Scientist: The target is a MIP18 family-like domain-containing protein from Bacteroidota: MIVSLTDPYSAEKIKAQQALFKVIDPELFVNVVDLGLIYNVAFDKDDLIEVTMTLSTPHCPMGEAITNGVHNALEAVFPDRKVVIDLVFDPPWGYDMLTPEGKEQLGV

The starting antibody Fv is: VH: QVQLVQSGAEVKKPGASVKVSCKASGYTFTHYSIHWVRQAPGQGLEWMGYIDPRTGRKKYNEKFRGKATMTSDTSASTAYMELSSLRSDDTAVYYCARRKKKLPEFAYWGQGTTVTVSS VL: DIVMTQSPSTLSASVGDRVTITCKASQDALNNLAWYQQKPGKAPKLLISDAKTLESGVPSRFSGSGSGTEFTLTISSLQPDDFATYFCQQYLLVPRTFGQGTKLEIK

Backbone model:
Amino acid sequence: MIVSLTDPYSAEKIKAQQALFKVIDPELFVNVVDLGLIYNVAFDKDDLIEVTMTLSTPHCPMGEAITNGVHNALEAVFPDRKVVIDLVFDPPWGYDMLTPEGKEQLGV
Amino acid sequence: QVQLVQSGAEVKKPGASVKVSCKASGYTFTHYSIHWVRQAPGQGLEWMGYIDPRTGRKKYNEKFRGKATMTSDTSASTAYMELSSLRSDDTAVYYCARRKKKLPEFAYWGQGTTVTVSS
Amino acid sequence: DIVMTQSPSTLSASVGDRVTITCKASQDALNNLAWYQQKPGKAPKLLISDAKTLESGVPSRFSGSGSGTEFTLTISSLQPDDFATYFCQQYLLVPRTFGQGTKLEIK
């Protein structure tokens, strides 16, 4: 997730990214940002946060735990906003979406 | 004071298209997304998607991708939804809706536009 | 998609009755649940958000409870204005989804 400094919500997006680094995939033990699971975090004036994200497989047994973790982590740091999750599987997730740190932690 | 006023009822034949409008007033149009919700006769409500008039960002319920096209005209404070290749099961009331600040869901609704598709 | 299932589909009741409508989610929706009232020929009206938070101007006889996969709307003492159809709606995941509705009729 890359945050442009010219984005009117750049401070919020940086704060969101820092919160999301703390959300750990319970099977892989890597945070969701380093796994490349977070495609976008959108902010607007109507106090909504929309997270576009994926999972490592469409039928991940820990999928609800991961999406709820993302939702709860963001609502904890943005108590005046509501979080909606847009779970997508196009493009399909692959190891090329890992950050260098994520690749190191998974040994790939 | 927030008002969403929709275009009037439409009767169409299968295969035609229709464009429903939703004119917003009483607020800054670019500050809130416009959502679309349909209600077929004897059925519940279905969320169709939204358009953010500030950025042009859209999200569609996958069920309506290819059927519905959402646009907006910020100079007219108006959102539009076009339905293509109409079928009889597209017969429904179509609502536009908006969130209230700090409320997570739809506090403001248009009056609805009835679209009837009959052969 | 999170499938929302309401029960009952139709409920007959008298003025003064306490009524309860339930809504079940096919998966955990946390507390991201709204309730709407709709009268024939009218747009839905938001009653409750966040499972339990009453919208401004909604009478206090309406209340919401539950979290996760089960939610309830309660009307403590039914008034004539309350005969309508009620919908639950989740907004945790895209697409937002509604229950099929519960029609509350006069007995």

Where do they meet?

Colleague: Numbering sequentially along each chain, VH faces the target's acidic patch of Asp46, Asp47, Glu50 and Asp86. VL covers the target helix bearing Glu64, Thr67, Asn68 and His71, and the strand bearing Lys82 and Ile85. All structures and binding outcomes here are computed, not measured.

Scientist: The first trial puts threonine in place of VL Asp28 and glutamine in place of VL Asp50. Improvement or regression?

Colleague: A large predicted regression. Asp28 hydrogen-bonds to target Asn68, and Asp50 forms a salt bridge with target Lys82. Losing either could matter, but the variant cannot be placed reliably on the target.

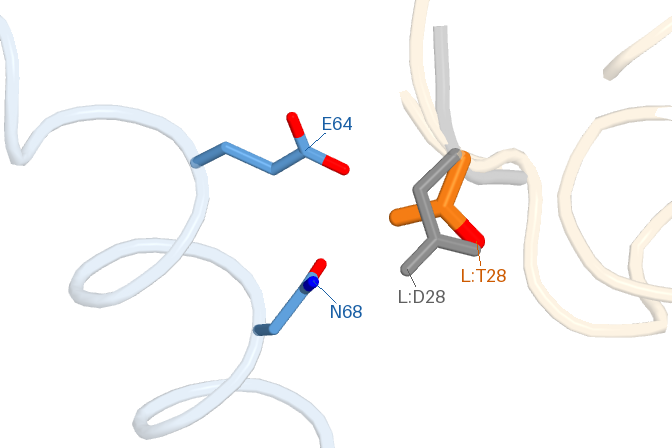
Threonine in place of VL Asp28 near target Glu64 and Asn68, with the old side chain gray, the new orange and target residues blue. Here and below, any dashes link polar atoms that lie close in one sampled model; the description keeps to bonds found in a majority of the models.

Scientist: What is expected from arginine in place of VL Gln27 and phenylalanine in place of VL Leu92?

Colleague: Probably improved binding, so this becomes the current lead. Arginine keeps the contact with target Glu64 and adds hydrogen bonds to Thr67 and Asn68. Phenylalanine retains leucine's contact with target His71 and backbone bond to Ile85, while also resting against Thr67, Asn68 and Ile85. Longer reach and broader packing may both help.

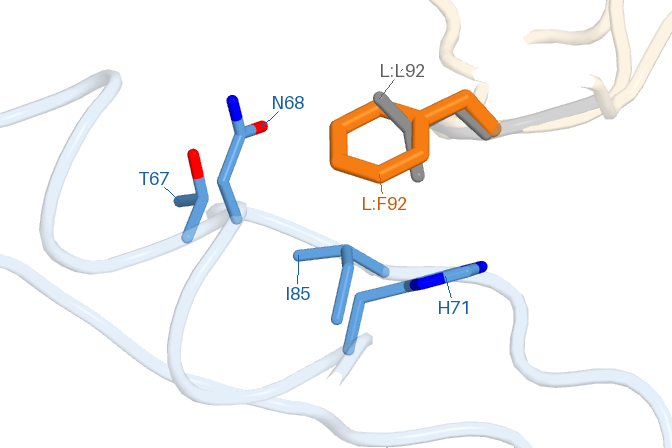
Phenylalanine in place of VL Leu92, with target Thr67, Asn68, His71 and Ile85.

Scientist: Gain, loss or no change from tyrosine in place of VH Arg57 and glutamine in place of VL Val94?

Colleague: A predicted loss. Tyrosine only grazes target Glu50, where arginine makes a salt bridge. Glutamine adds a hydrogen bond to that glutamate, but apparently cannot replace the charge pairing.

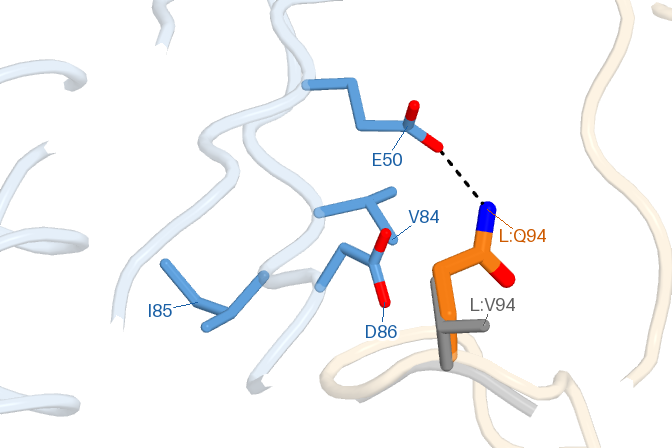
Glutamine in place of VL Val94, with target Glu50, Val84, Ile85 and Asp86.

Scientist: Describe binding with leucine in place of VH Arg57 and proline in place of VL Val94.

Colleague: It is modelled as far weaker than the current lead's, with no dependable bound structure. Leucine cannot pair with target Glu50, and proline, lacking an amide hydrogen, may break the backbone bond valine makes to target Ile85.

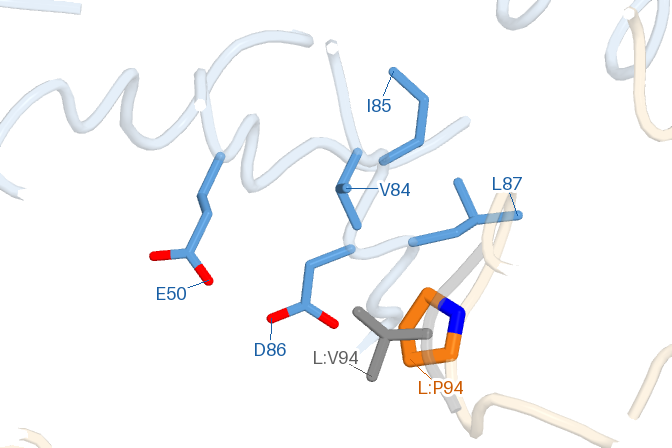
Proline in place of VL Val94, with target Glu50, Ile85 and Asp86.

Scientist: Does tyrosine in place of VL Arg27, with isoleucine in place of VL Tyr91, improve binding?

Colleague: No, predicted binding declines sharply. The new tyrosine still hydrogen-bonds to the target helix, but both it and VL Asp28 lack the bond to target Asn68. Position 91 makes little contact either way. VH Lys59 also loses its salt bridge to target Glu50, so the damage may be partly indirect.

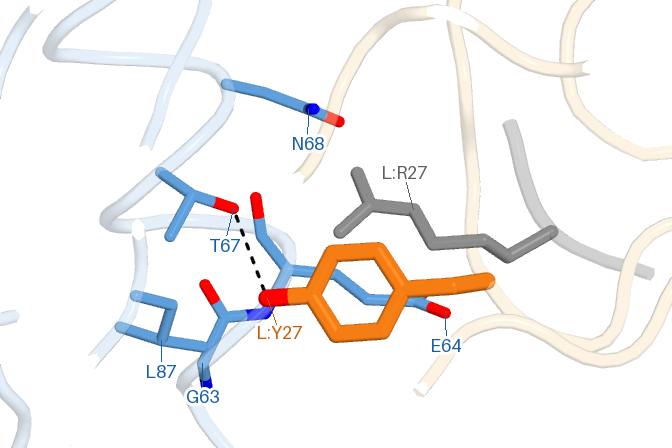
Tyrosine in place of VL Arg27, with target Gly63, Glu64, Thr67 and Asn68.

Scientist: Is aspartate in place of VH Tyr32, with proline in place of VL Phe92, an improvement or a regression?

Colleague: A large computed regression, and the binding arrangement is uncertain. Tyr32 lies against target Asp46, which aspartate might repel. Proline removes the ring covering the target helix and could distort its own loop.

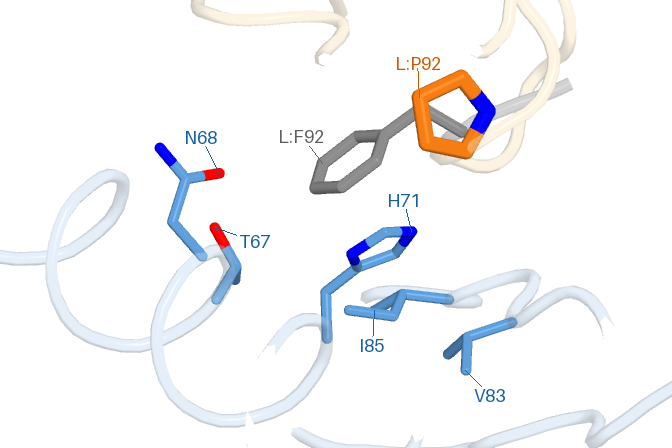
Proline in place of VL Phe92, with target Thr67, Asn68, His71 and Ile85.

Scientist: What should follow from glutamine in place of VL Arg27 and tyrosine in place of VL Phe92?

Colleague: Much weaker binding is expected. Glutamine loses arginine's hydrogen bonds to target Thr67 and Asn68. Tyrosine keeps the ring's packing and bonds to those same residues, yet that does not rescue the variant.

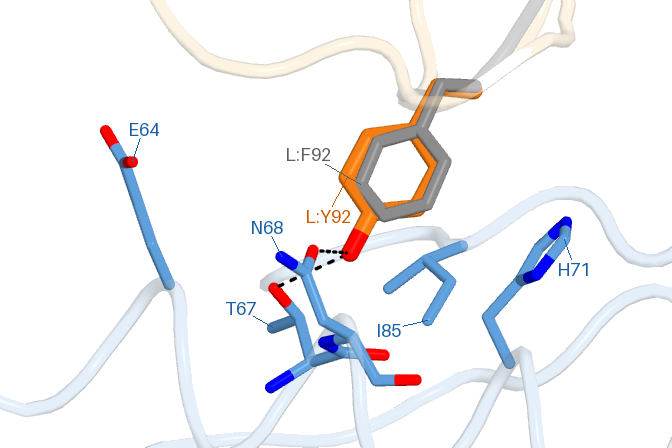
Tyrosine in place of VL Phe92, with target Thr67, Asn68, His71 and Ile85.

Scientist: Gain, loss or no change from lysine in place of VH Arg57 and glutamine in place of VL Arg27?

Colleague: A large predicted loss. Lysine preserves the salt bridge to target Glu50, while glutamine again merely brushes target Glu64. With the previous trial, this points to losing Arg27 as the likely cause.

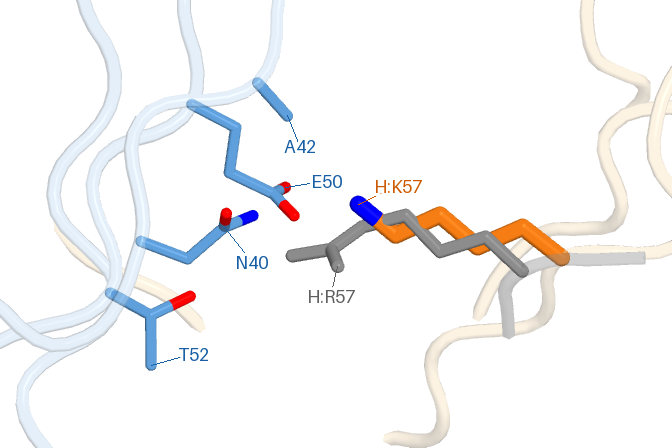
Lysine in place of VH Arg57, with target Glu50 and Thr52.

Scientist: How does binding compare with lysine in place of VH Arg99 and aspartate in place of VH Pro104?

Colleague: It is predicted to be weaker. Despite its charge, lysine reproduces neither arginine's salt bridge to target Asp46 nor its bond to that residue's backbone. Aspartate gives up proline's contact with target Lys82 without forming a stable charge pair.

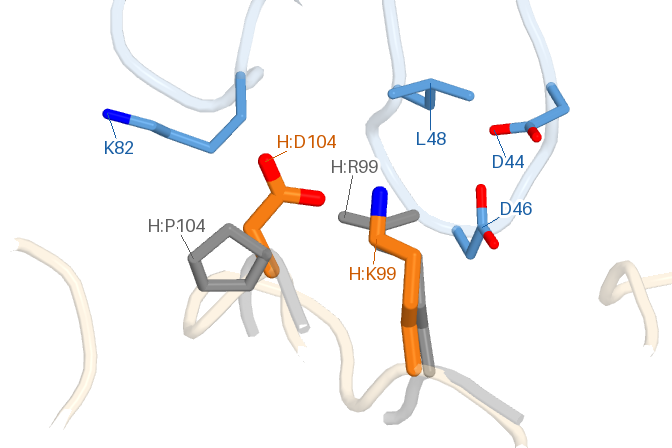
Lysine in place of VH Arg99 and aspartate in place of VH Pro104, with target Asp46, Leu48 and Lys82.

Scientist: Does binding improve with tyrosine in place of VH His31 and methionine in place of VH Arg57?

Colleague: No, computed binding declines. Tyrosine still touches target Lys45 but lacks histidine's hydrogen bond to it, and methionine loses the bridge to target Glu50. Either polar contact could account for the decline.

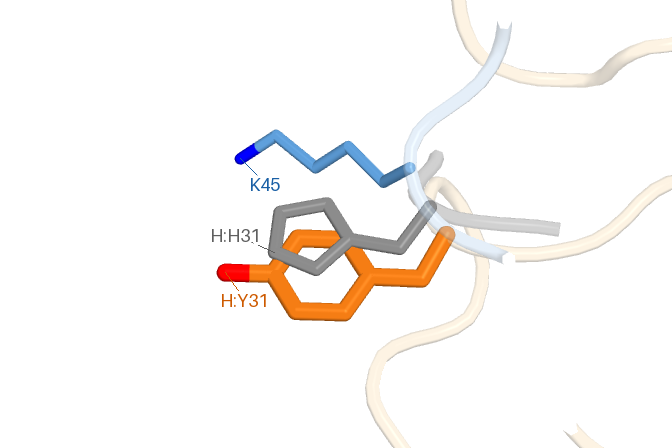
Tyrosine in place of VH His31, with target Lys45.

Scientist: Improvement or regression with histidine in place of VH Tyr32 and isoleucine in place of VL Val94?

Colleague: A predicted improvement, and both substitutions join the current lead. Histidine adds a hydrogen bond to target Asp46, where tyrosine only packs, although VH Arg99 loses its salt bridge there. Isoleucine keeps valine's contacts with target Ile85 and Asp86, and its larger side chain reaches Glu50. Either may supply the gain.

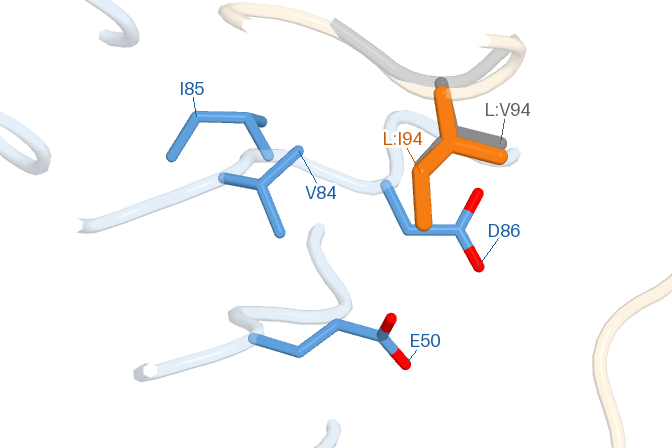
Isoleucine in place of VL Val94, with target Glu50, Ile85 and Asp86.

Scientist: What is expected from asparagine in place of VH Lys59 and phenylalanine in place of VL Leu93?

Colleague: Probably greatly diminished binding. Short, neutral asparagine forfeits salt bridges to target Glu50 and Asp86 and a hydrogen bond to Thr52. Phenylalanine extends packing from target Ile85 to Thr67 and Leu87, but VL Arg27 loses its hydrogen bonds, perhaps through crowding.

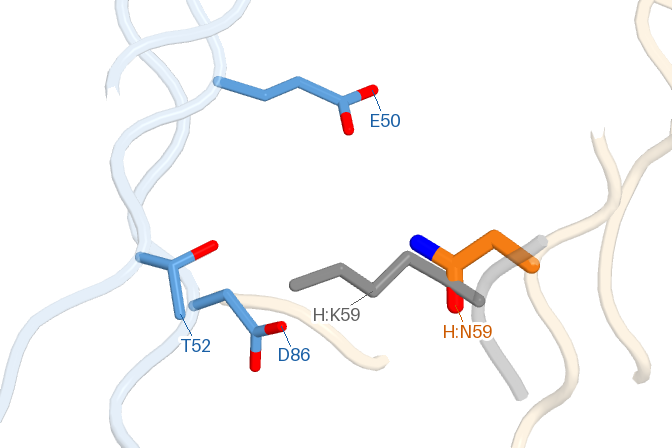
Asparagine in place of VH Lys59, with target Glu50, Thr52 and Asp86.

Scientist: Gain, loss or no change from valine in place of VH Arg99 and glutamine in place of VL Asp50?

Colleague: Essentially no predicted change, so neither is kept. Valine touches target Asp46 without arginine's hydrogen bond, and glutamine trades the salt bridge to target Lys82 for a hydrogen bond. New contacts from VH Lys101 and Lys102 to target Asp46 and Asp47 may compensate.

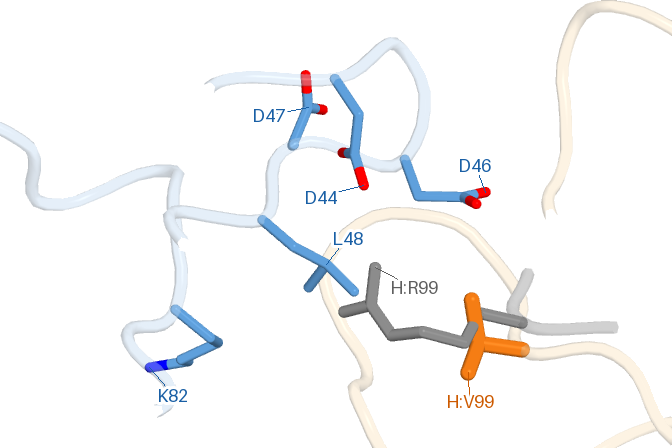
Valine in place of VH Arg99, with target Asp46, Asp47 and Leu48.

Scientist: Describe binding with serine in place of VL Arg27 and tryptophan in place of VL Leu93.

Colleague: It is modelled as far weaker. Serine makes no lasting target contact. Tryptophan adds packing against target Thr67 and Leu87, but VL Asp28 and Asn32 lose hydrogen bonds to the helix. Extra bulk seems a poor exchange for that polar network.

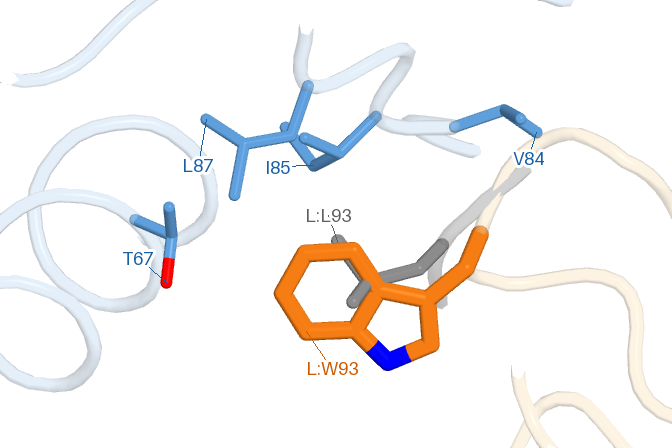
Tryptophan in place of VL Leu93, with target Thr67, Ile85 and Leu87.

Scientist: Does lysine in place of VH Arg57, with leucine in place of VL Ile94, improve binding?

Colleague: No, predicted binding is on a par, and the current lead stays. Lysine maintains the bridge to target Glu50. Leucine shifts packing from target Glu50 to Val84 while preserving the backbone bond to Ile85.

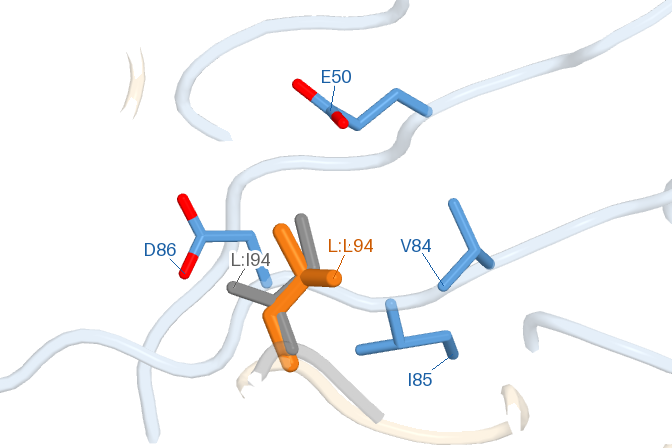
Leucine in place of VL Ile94, with target Glu50, Val84, Ile85 and Asp86.

Scientist: Which design is best overall?

Colleague: The one carrying VH His32 and VL Arg27, Phe92 and Ile94, predicted to bind far better than the start: VH: QVQLVQSGAEVKKPGASVKVSCKASGYTFTHHSIHWVRQAPGQGLEWMGYIDPRTGRKKYNEKFRGKATMTSDTSASTAYMELSSLRSDDTAVYYCARRKKKLPEFAYWGQGTTVTVSS VL: DIVMTQSPSTLSASVGDRVTITCKASRDALNNLAWYQQKPGKAPKLLISDAKTLESGVPSRFSGSGSGTEFTLTISSLQPDDFATYFCQQYFLIPRTFGQGTKLEIK

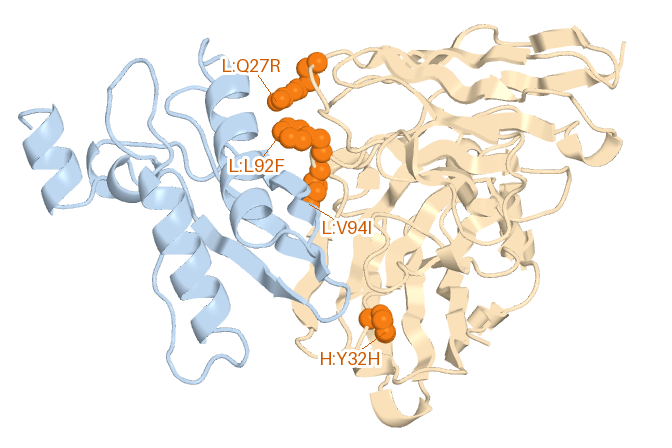
The final complex, with the target pale blue, the binder pale orange and substituted side chains as orange spheres.

Scientist: What does this target want from a binder?

Colleague: At its acidic patch, the predictions favor positive charge: lysine at VH 59 and arginine or lysine at VH 57. Histidines at VH 31 and 32 supply hydrogen bonds to target Lys45 and Asp46. Along the helix, the predictions favor arginine at VL 27 and phenylalanine at VL 92. An aliphatic residue at VL 94 suits the strand, with backbone pairing to target Ile85 intact.

They disfavor replacing VL Arg27 or Asp28, neutralizing VH 57 or 59, proline at VL 92 or 94, and large aromatics at VL 93. Because the substitutions come in pairs, each single-position preference remains an inference.